The target surface poses a mixed chemical problem. Helices present greasy side chains (target L16, L30, I73, L76) and the aromatic Y31, but charged neighbours ring them: K17, R66 and K74 are positive, D34, D70 and E77 negative. A binder has to cover the nonpolar patches while giving the polar groups and exposed backbone suitable partners. Structures and outcomes alike are computed by a model, not measured in a laboratory.

The target is a DNA-binding protein from Bifidobacterium: MGIQADELKDASRIPLKDRLAWTLPQAASLYGIDYDGLRQAVNQGDVDTFRPPSKRGTPSRRRIRREEMDRYIKTLEE

The binder is an antibody Fv, and the starting design is the first baseline: VH: EVQLVQSGGGLVKPGGSLRLSCAASGITFRHKLVSWVRQAPGKGLEWVSVILFSGSIHYADSVKGRFTISRDNSKNTLYLQMNSLRAEDTAVYYCARVGYLGGLTIGFEYWGQGTLVTVSS VL: DIQMTQSPSSLSASVGDRVTITCRASQSVFIIVNWYQQKPGKAPKLLIYAADELASGVPSRFSGSGSETEFTLTISSLHPDDFATYYCQQKGVNGRSTFGQGTKVEIK

Backbone model:
């Protein structure tokens, strides 16, 4: 999957709604939830994130996978 | 069949109050993004307020401190309490709920019929 | 906050014409941009969501495109039913929305 990550990670070419992962502001907007609440959940370890590989020494922004957002939303329904 | 039925509009003097209601059938408001959007006569659409899926509430700066959005899930009804009304609040007020596709929001798919609020001396 | 500026503010067109409406954001929009149709005395109707997806029941002559700061609604061949006012909307952080000022499409 490492080699395929470059092909899948050209996020600017994939429509936002079709991506497998998003930055925190994108995810909050797409799922219609509060951004500060999502950021707190991430900081508390309730929502898992990852950082995609970056080209050169600059840390990439955190992303949340679609499946993780779907799991998190279900916890809010209860 | 989906219906959002609004009520509570009318004529009020500046400084007065009104409460708008929006009752839904065929869809639910619980755990959904719901909003009020207004349109002054002859003008464009202006977002007013929202309740997010998470329950968080946000307002346009023009109404913050004067308007209160709320939802009664047992009655499947959205409310807008409008206090300290001004002439510039004159508008048709719409309630709206976003549509969903696979858990993602897709824009305001469902709209009420609109309720006219007139603020005039 | 992001401002959305539509152009043109109005246009006259004939049945069968190709119509293009542009919406420009004051800064890059990485969030949802939607398009609505509104006829006099009626509530808005969702046409396009997420810049380029047709809402349920919307004819295929409508299409959307764009990213970041510039978004376009196109009607490939105008029908009599399409004479209306069109609005773009961006949905920002925390559900805050900004609508464009509208584009009125009138019969020539």
């Amino acid at each position: 999957m490492g080699i395929q990550a470059d092909e899948l990670k050209d996020a600017s070419r994939i429509p936002l709604k079709d991506r497998l992962a998003w930055t925190l502001p994108q995810a909050a907007s797409l799922y219609g939830i509060d951004y500060d609440g999502l950021r707190q959940a991430v900081n508390q370890g309730d929502v898992d994130t990852f950082r995609p590989p970056s080209k050169r020494g600059t840390p990439s922004r955190r992303r949340i996978r679609r499946e993780e957002m779907d799991r998190y939303i279900k916890t809010l329904e209860e | 069949e989906v219906q959002l039925v609004q009520s509570g509009g009318g004529l009020v003097k500046p400084g007065g109050s009104l409460r708008l209601s929006c009752a839904a059938s065929g869809i639910t408001f619980r755990h959904k993004l719901v909003s009020w959007v207004r349109q002054a006569p002859g003008k464009g659409l202006e977002w007013v307020s929202v309740i997010l899926f998470s329950g968080s509430i946000h307002y346009a700066d023009s109404v913050k401190g004067r308007f209160t959005i709320s939802r009664d899930n047992s009655k499947n009804t959205l409310y807008l309490q409008m206090n300290s009304l001004r002439a510039e609040d004159t508008a048709v007020y719409y309630c709206a709920r976003v549509g969903y596709l696979g858990g993602l929001t897709i824009g305001f798919e469902y709209w009420g019929q609109g309720t006219l609020v007139t603020v005039s001396s | 906050d992001i401002q959305m500026t539509q152009s043109p503010s109005s246009l006259s067109a004939s049945v069968g014409d190709r119509v293009t409406i542009t919406c420009r954001a004051s800064q890059s929009v990485f969030i949802i941009v939607n398009w609505y149709q509104q006829k006099p005395g009626k509530a808005p109707k969702l046409l396009i969501y997420a810049a380029d997806e047709l809402a349920s029941g919307v004819p295929s002559r409508f299409s959307g495109s764009g990213s970041e700061t510039e978004f376009t609604l196109t009607i490939s061949s105008l029908h009599p039913d399409d004479f209306a006012t069109y609005y773009c909307q961006q949905k920002g952080v925390n559900g805050r929305s900004t609508f464009g000022q509208g584009t009125k499409v009138e019969i020539k």

Residues are numbered sequentially along each chain, not by an antibody scheme. In this first model, heavy-chain CDR-H2 covers target G32 to D34 and reaches I73, L76 and E77. Heavy-chain CDR-H3 lies over K17, L30 and Y31, and the light chain borders K17, S29 and Y35.

## Trial 1: heavy-chain H58->R and light-chain I31->N

Together, these edits are disfavored by the calculation, and the baseline stays. Heavy-chain H58, in CDR-H2, hydrogen-bonds to target D34; light-chain I31, in CDR-L1, rests against target S29. The model places neither replacement with confidence. Arginine's positive charge should suit D34, so charge alone doesn't explain the result, and the pair leaves the responsible edit unknown.

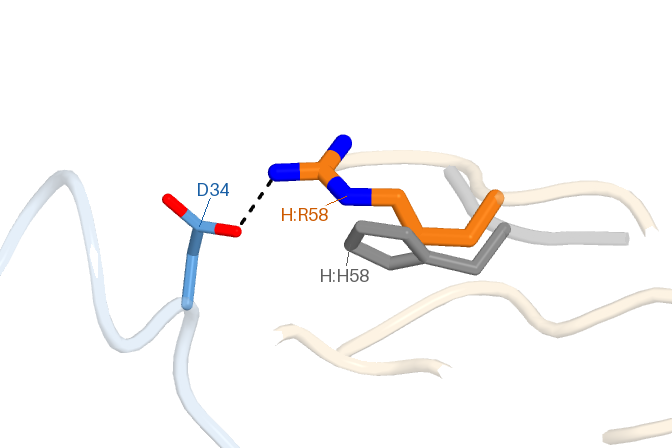
Heavy-chain H58->R beside target D34, with the old side chain in gray, the new one in orange and the target in blue. Here and below, any dashes link polar atoms that lie close in one sampled model; the text follows the consensus of the predictions, so the two can differ.

## Trial 2: heavy-chain L33->Y

Predicted affinity is essentially unchanged, so the edit isn't carried forward. L33 sits in CDR-H1 against target G32, and Y33 keeps that contact. Elsewhere, heavy-chain S54 loses its hydrogen bond to the backbone of D34, while light-chain V93 gains contact with P25. Glycine has no side chain to reward a larger partner, which may be why the added aromatic ring brings little.

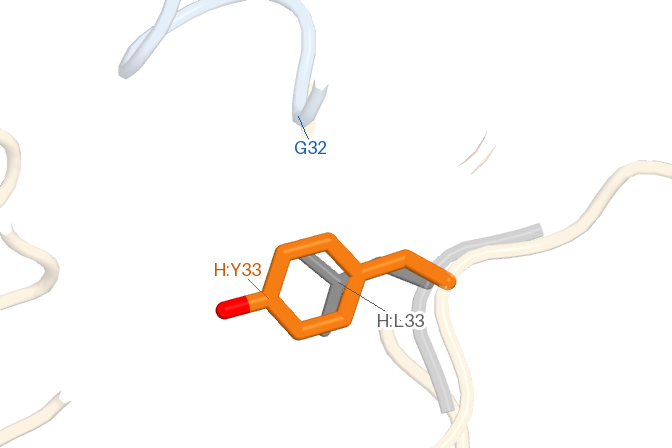
Heavy-chain L33->Y beside target G32.

## Trial 3: heavy-chain L104->D and T105->I

This pair is predicted to diminish binding, and the baseline stands. Both residues belong to CDR-H3. L104 lies against target K17, L30 and Y31; T105 hydrogen-bonds to the backbone of S29 and L30 through its side chain, and to L30 through its own backbone as well. None of these contacts can be read reliably in the variant. A likely contributor is aspartate's charge, which sits poorly beside nonpolar L30, though the trial can't separate the edits.

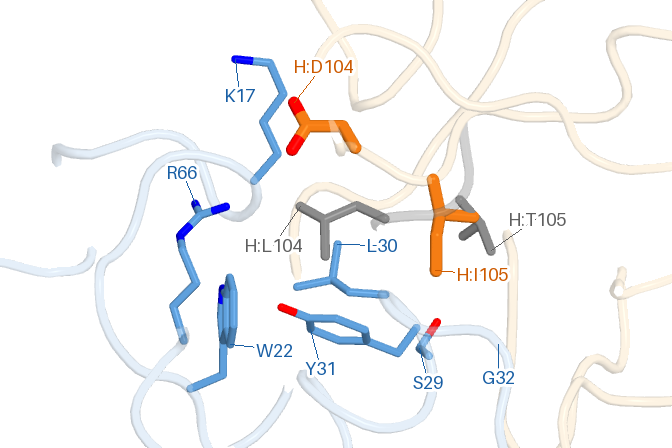
Heavy-chain L104->D and T105->I laid onto the earlier design's pose, near target K17, S29, L30 and Y31.

## Trial 4: heavy-chain L52->Y and F53->M

The combination is computed to be favorable and becomes the new baseline. Both positions are in CDR-H2. Y52 touches the same target residues as L52 did: G32, I33 and D34. M53 keeps I33, I73 and E77 but gives up L76 and the backbone hydrogen bond to G32. Other contacts disappear too, including those of heavy-chain S54 with D34 and light-chain A50 with K17. The contact changes therefore don't explain the gain, and neither edit can claim it alone.

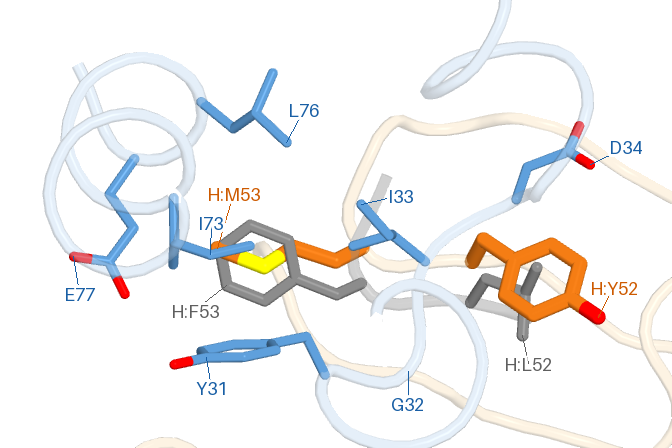
Heavy-chain L52->Y and F53->M near target G32, I33, D34, I73 and E77.

## Trial 5: heavy-chain L104->E and light-chain I32->F

Predicted affinity decreases by a large margin, and the baseline is kept. Heavy-chain L104 still covers target K17, L30 and Y31, while light-chain I32, in CDR-L1, now lies against L16, S29 and L30. After the edits, neither residue has a dependable placement. Glutamate could in principle attract K17, but its charge probably costs more beside L30. The phenylalanine can't be judged from this pairing.

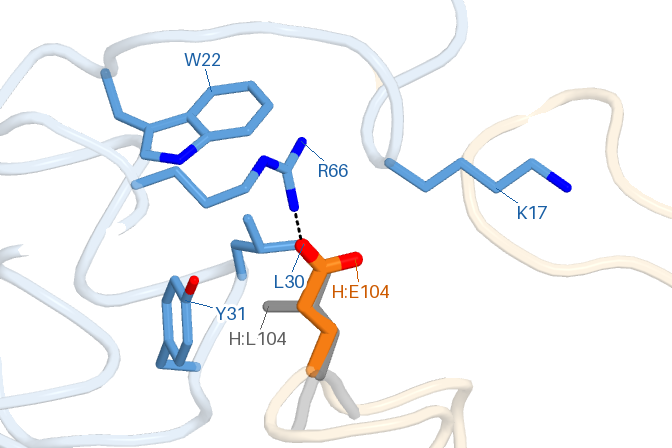
Heavy-chain L104->E near target K17, L30, Y31 and R66.

## Trial 6: heavy-chain Y100->L and L104->I

This CDR-H3 pair is strongly disfavored by the calculation; nothing is carried forward. Y100 makes only marginal contact with target Y31, whereas L104 covers K17, L30 and Y31. The model gives no trustworthy position for either new side chain. Isoleucine is as nonpolar as leucine, so lost greasiness at 104 can't be the reason. Its different shape may matter, or the loss of the tyrosine may; the contacts don't decide.

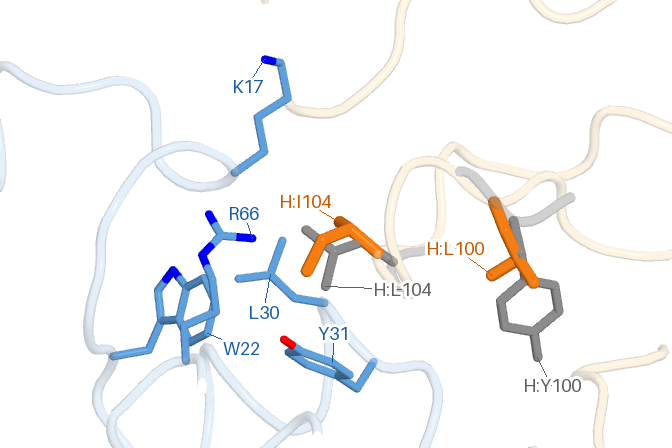
Heavy-chain Y100->L and L104->I near target K17, L30 and Y31.

## Trial 7: heavy-chain T105->N

Alone, this edit is predicted to weaken binding greatly, and the baseline remains. T105 links CDR-H3 to the target backbone at S29 and L30, using both its side chain and its own backbone. With N105, the model no longer settles on a reliable arrangement. Asparagine can also hydrogen-bond, so polarity by itself seems insufficient here; threonine's smaller size may be part of the fit.

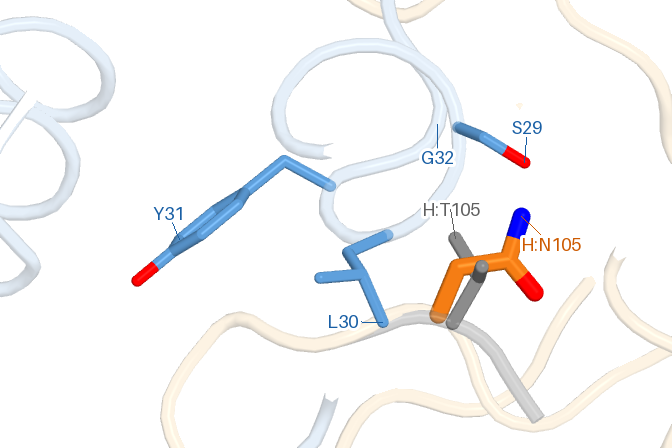
Heavy-chain T105->N near target S29, L30 and Y31.

## Trial 8: light-chain I32->Q

Q32 is computed to be unfavorable, so I32 stays in the baseline. In CDR-L1, I32 rests against target L16, S29 and L30, but Q32 retains only S29. Light-chain I31 picks up L16, while light-chain F30 drops P25. The likely cost is a polar side chain where the neighbouring leucines offer a nonpolar surface.

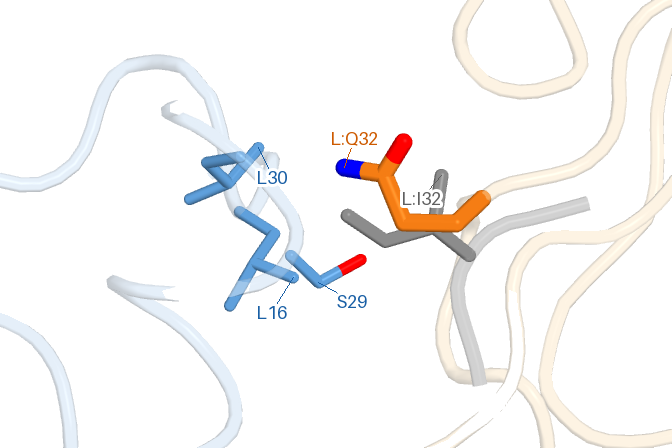
Light-chain I32->Q near target L16, S29 and L30.

## Trial 9: heavy-chain G103->Y

Predicted affinity increases with this single edit, which joins the baseline. G103, in CDR-H3, has no side chain and only grazes target Y31. Y103 lies firmly against Y31 and extends to D70, I73 and K74. An aromatic ring with a polar hydroxyl plausibly suits this mixture of aromatic, nonpolar and charged neighbours.

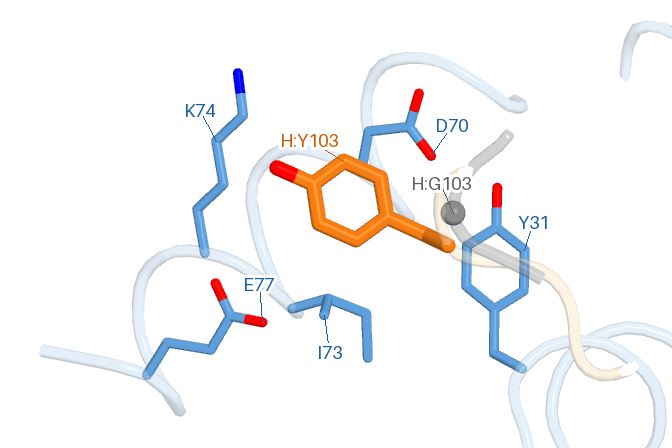
Heavy-chain G103->Y near target Y31, D70, I73 and K74.

## Trial 10: light-chain S28->R

The calculation finds no meaningful difference, and S28 stays. This CDR-L1 residue sits at the margin, just grazing target I3. R28 finds no lasting partner on the target, and light-chain F30 loses its contact with L16. With I3 nonpolar, arginine's charge probably has nothing useful to meet there.

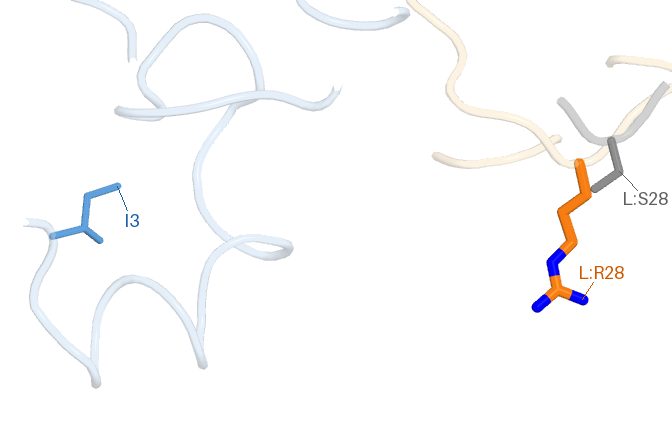
Light-chain S28->R near target I3.

## Trial 11: light-chain I32->P

Predicted binding stays level, and the baseline is unchanged. P32 still touches target L16 but leaves S29 and L30. Neighbouring light-chain I31 gains Q26 and S29, while heavy-chain H31 loses its hydrogen bond to the backbone of E77. Proline is nonpolar, as isoleucine is, which may be why this swap is tolerated better than glutamine.

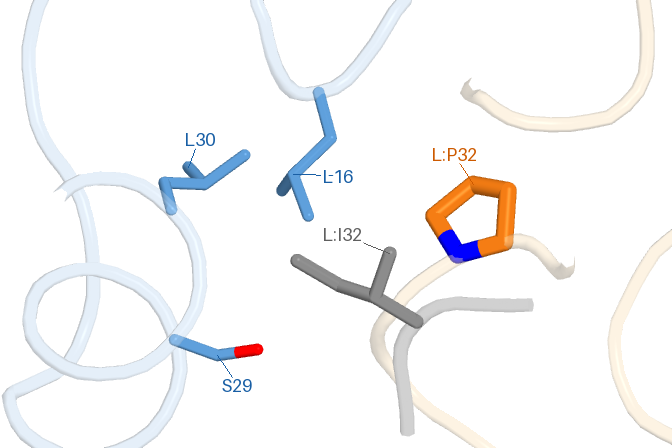
Light-chain I32->P near target L16, S29 and L30.

## Trial 12: heavy-chain Y52->L and light-chain I32->F

Together, these edits are predicted to boost binding, and both enter the baseline. Heavy-chain L52, restored in CDR-H2, touches the same G32, I33 and D34 as Y52. Light-chain F32 exchanges L16 for Q26 while holding S29 and L30. The whole pose also shifts: heavy-chain M53 regains its backbone hydrogen bond to G32, and heavy-chain L101 reaches K17. The larger aromatic at light-chain 32 may help cover L30, but the benefit belongs to the pair.

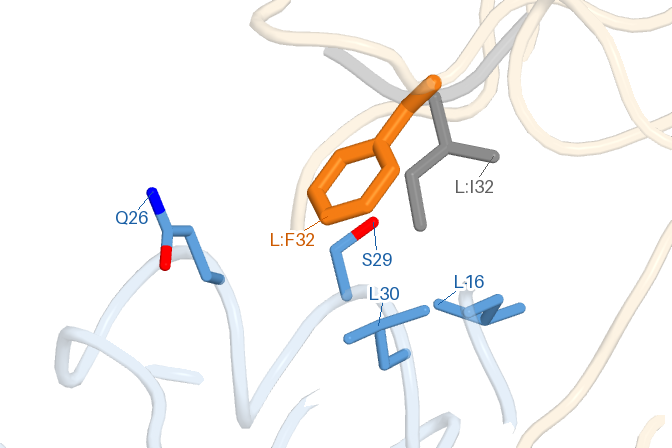
Light-chain I32->F near target L16, Q26, S29 and L30.

## Trial 13: heavy-chain L33->H

Predicted affinity is lower, so L33 remains. In the shifted baseline, this CDR-H1 residue only brushes target G32, and H33 does the same. The listed contacts therefore don't account for the loss. Histidine is more polar than leucine, which may suit this spot less well, but that is a tentative reading.

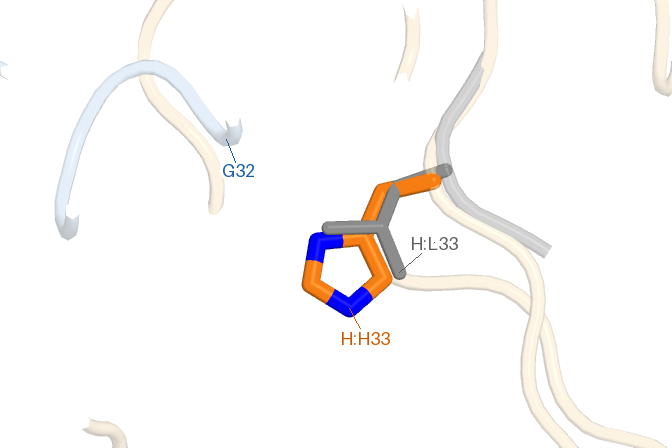
Heavy-chain L33->H near target G32.

## Trial 14: heavy-chain Y103->A and light-chain A50->G

The pair is disfavored by the calculation, and neither edit is kept. Heavy-chain A103 retains Y31 but gives up D70, I73 and K74. Light-chain A50, in CDR-L2, rests on target L16, a contact G50 doesn't hold steadily. Both edits remove side-chain surface, which probably contributes, though their shares can't be separated.

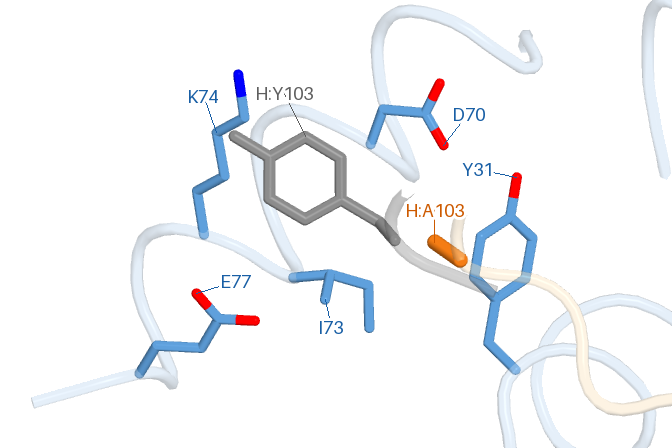
Heavy-chain Y103->A near target Y31, D70, I73 and K74.

## Trial 15: light-chain G92->A

This edit leaves predicted affinity about where it was, and G92 is retained. In CDR-L3, G92 hydrogen-bonds through its backbone to target S29; A92 merely grazes that residue. Light-chain F30 and I31 both gain contact with A11. Those new nonpolar contacts may offset the lost hydrogen bond.

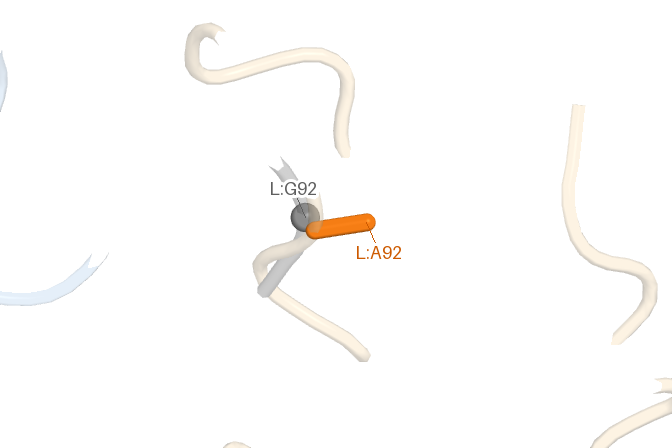
Light-chain G92->A, with no target residue close enough to be drawn.

## Trial 16: heavy-chain H58->N and light-chain E53->W

Computed binding falls sharply, and the baseline stands. Heavy-chain N58 loses the steady hydrogen bond that H58 makes to target D34. Light-chain E53, in CDR-L2, touches P15 and L16 and bonds to the L16 backbone through its side chain; W53 touches P15 and K17 without that bond. Losing polar partners on both chains is a plausible cause, but the trial doesn't apportion it.

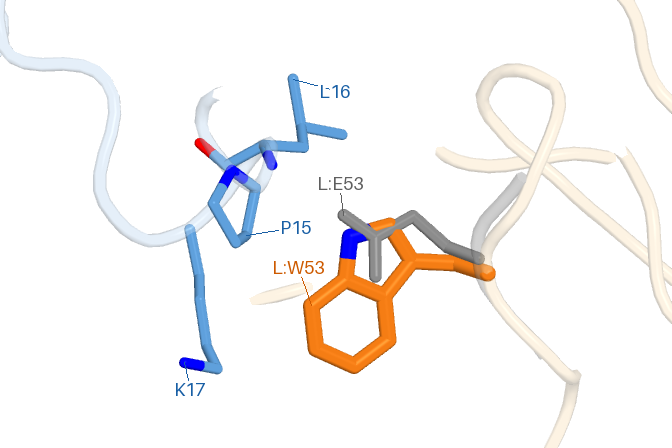
Light-chain E53->W near target P15, L16 and K17.

## The final design

The baseline left after these trials is the overall best, and its predicted affinity is far higher than the starting design's. It differs by heavy-chain F53->M and G103->Y and light-chain I32->F; heavy-chain 52 is leucine again.

Final sequence: VH: EVQLVQSGGGLVKPGGSLRLSCAASGITFRHKLVSWVRQAPGKGLEWVSVILMSGSIHYADSVKGRFTISRDNSKNTLYLQMNSLRAEDTAVYYCARVGYLGYLTIGFEYWGQGTLVTVSS VL: DIQMTQSPSSLSASVGDRVTITCRASQSVFIFVNWYQQKPGKAPKLLIYAADELASGVPSRFSGSGSETEFTLTISSLHPDDFATYYCQQKGVNGRSTFGQGTKVEIK

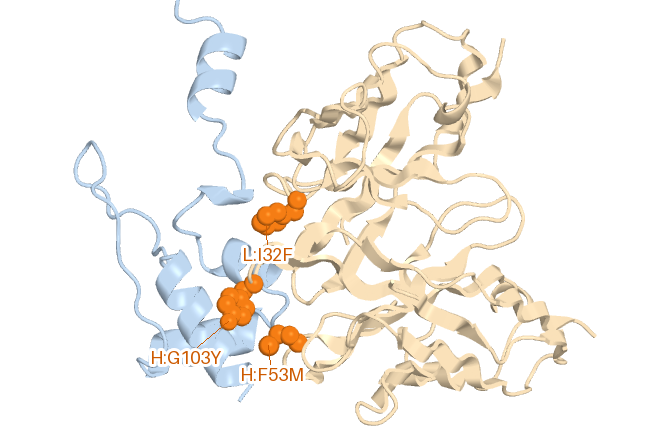
The whole final complex, with the target in pale blue, the binder in pale orange and the side chains that differ from the start as orange spheres.

## What this target wants from a binder

The predictions favor a broad nonpolar surface punctuated by well-placed polar contacts. Heavy-chain 103 gives the clearest lesson: tyrosine improves on glycine by covering Y31, D70, I73 and K74, and the pair containing alanine there does worse. Heavy-chain 104 favors leucine, which meets L16, W22, Y31 and R66 in the final model. Aspartate, glutamate and isoleucine all accompany losses there, but always beside another edit.

Threonine at heavy-chain 105 deserves protection, since asparagine alone is costly in the calculation. At light-chain 32, a nonpolar side chain suits L30: glutamine is unfavorable, proline neutral, and phenylalanine belongs to one favorable pair and one unfavorable pair. In CDR-H2, methionine at heavy-chain 53 arrives in a favorable pair, while leucine and tyrosine at 52 make the same contacts.

Histidine at heavy-chain 58, facing D34, and glutamate at light-chain 53, bonding to the L16 backbone, look worth keeping, although their replacements were tried only in pairs. The predictions advise against charge at heavy-chain 104 and polarity at light-chain 32, and suggest little return from edits at the margin, such as light-chain 28.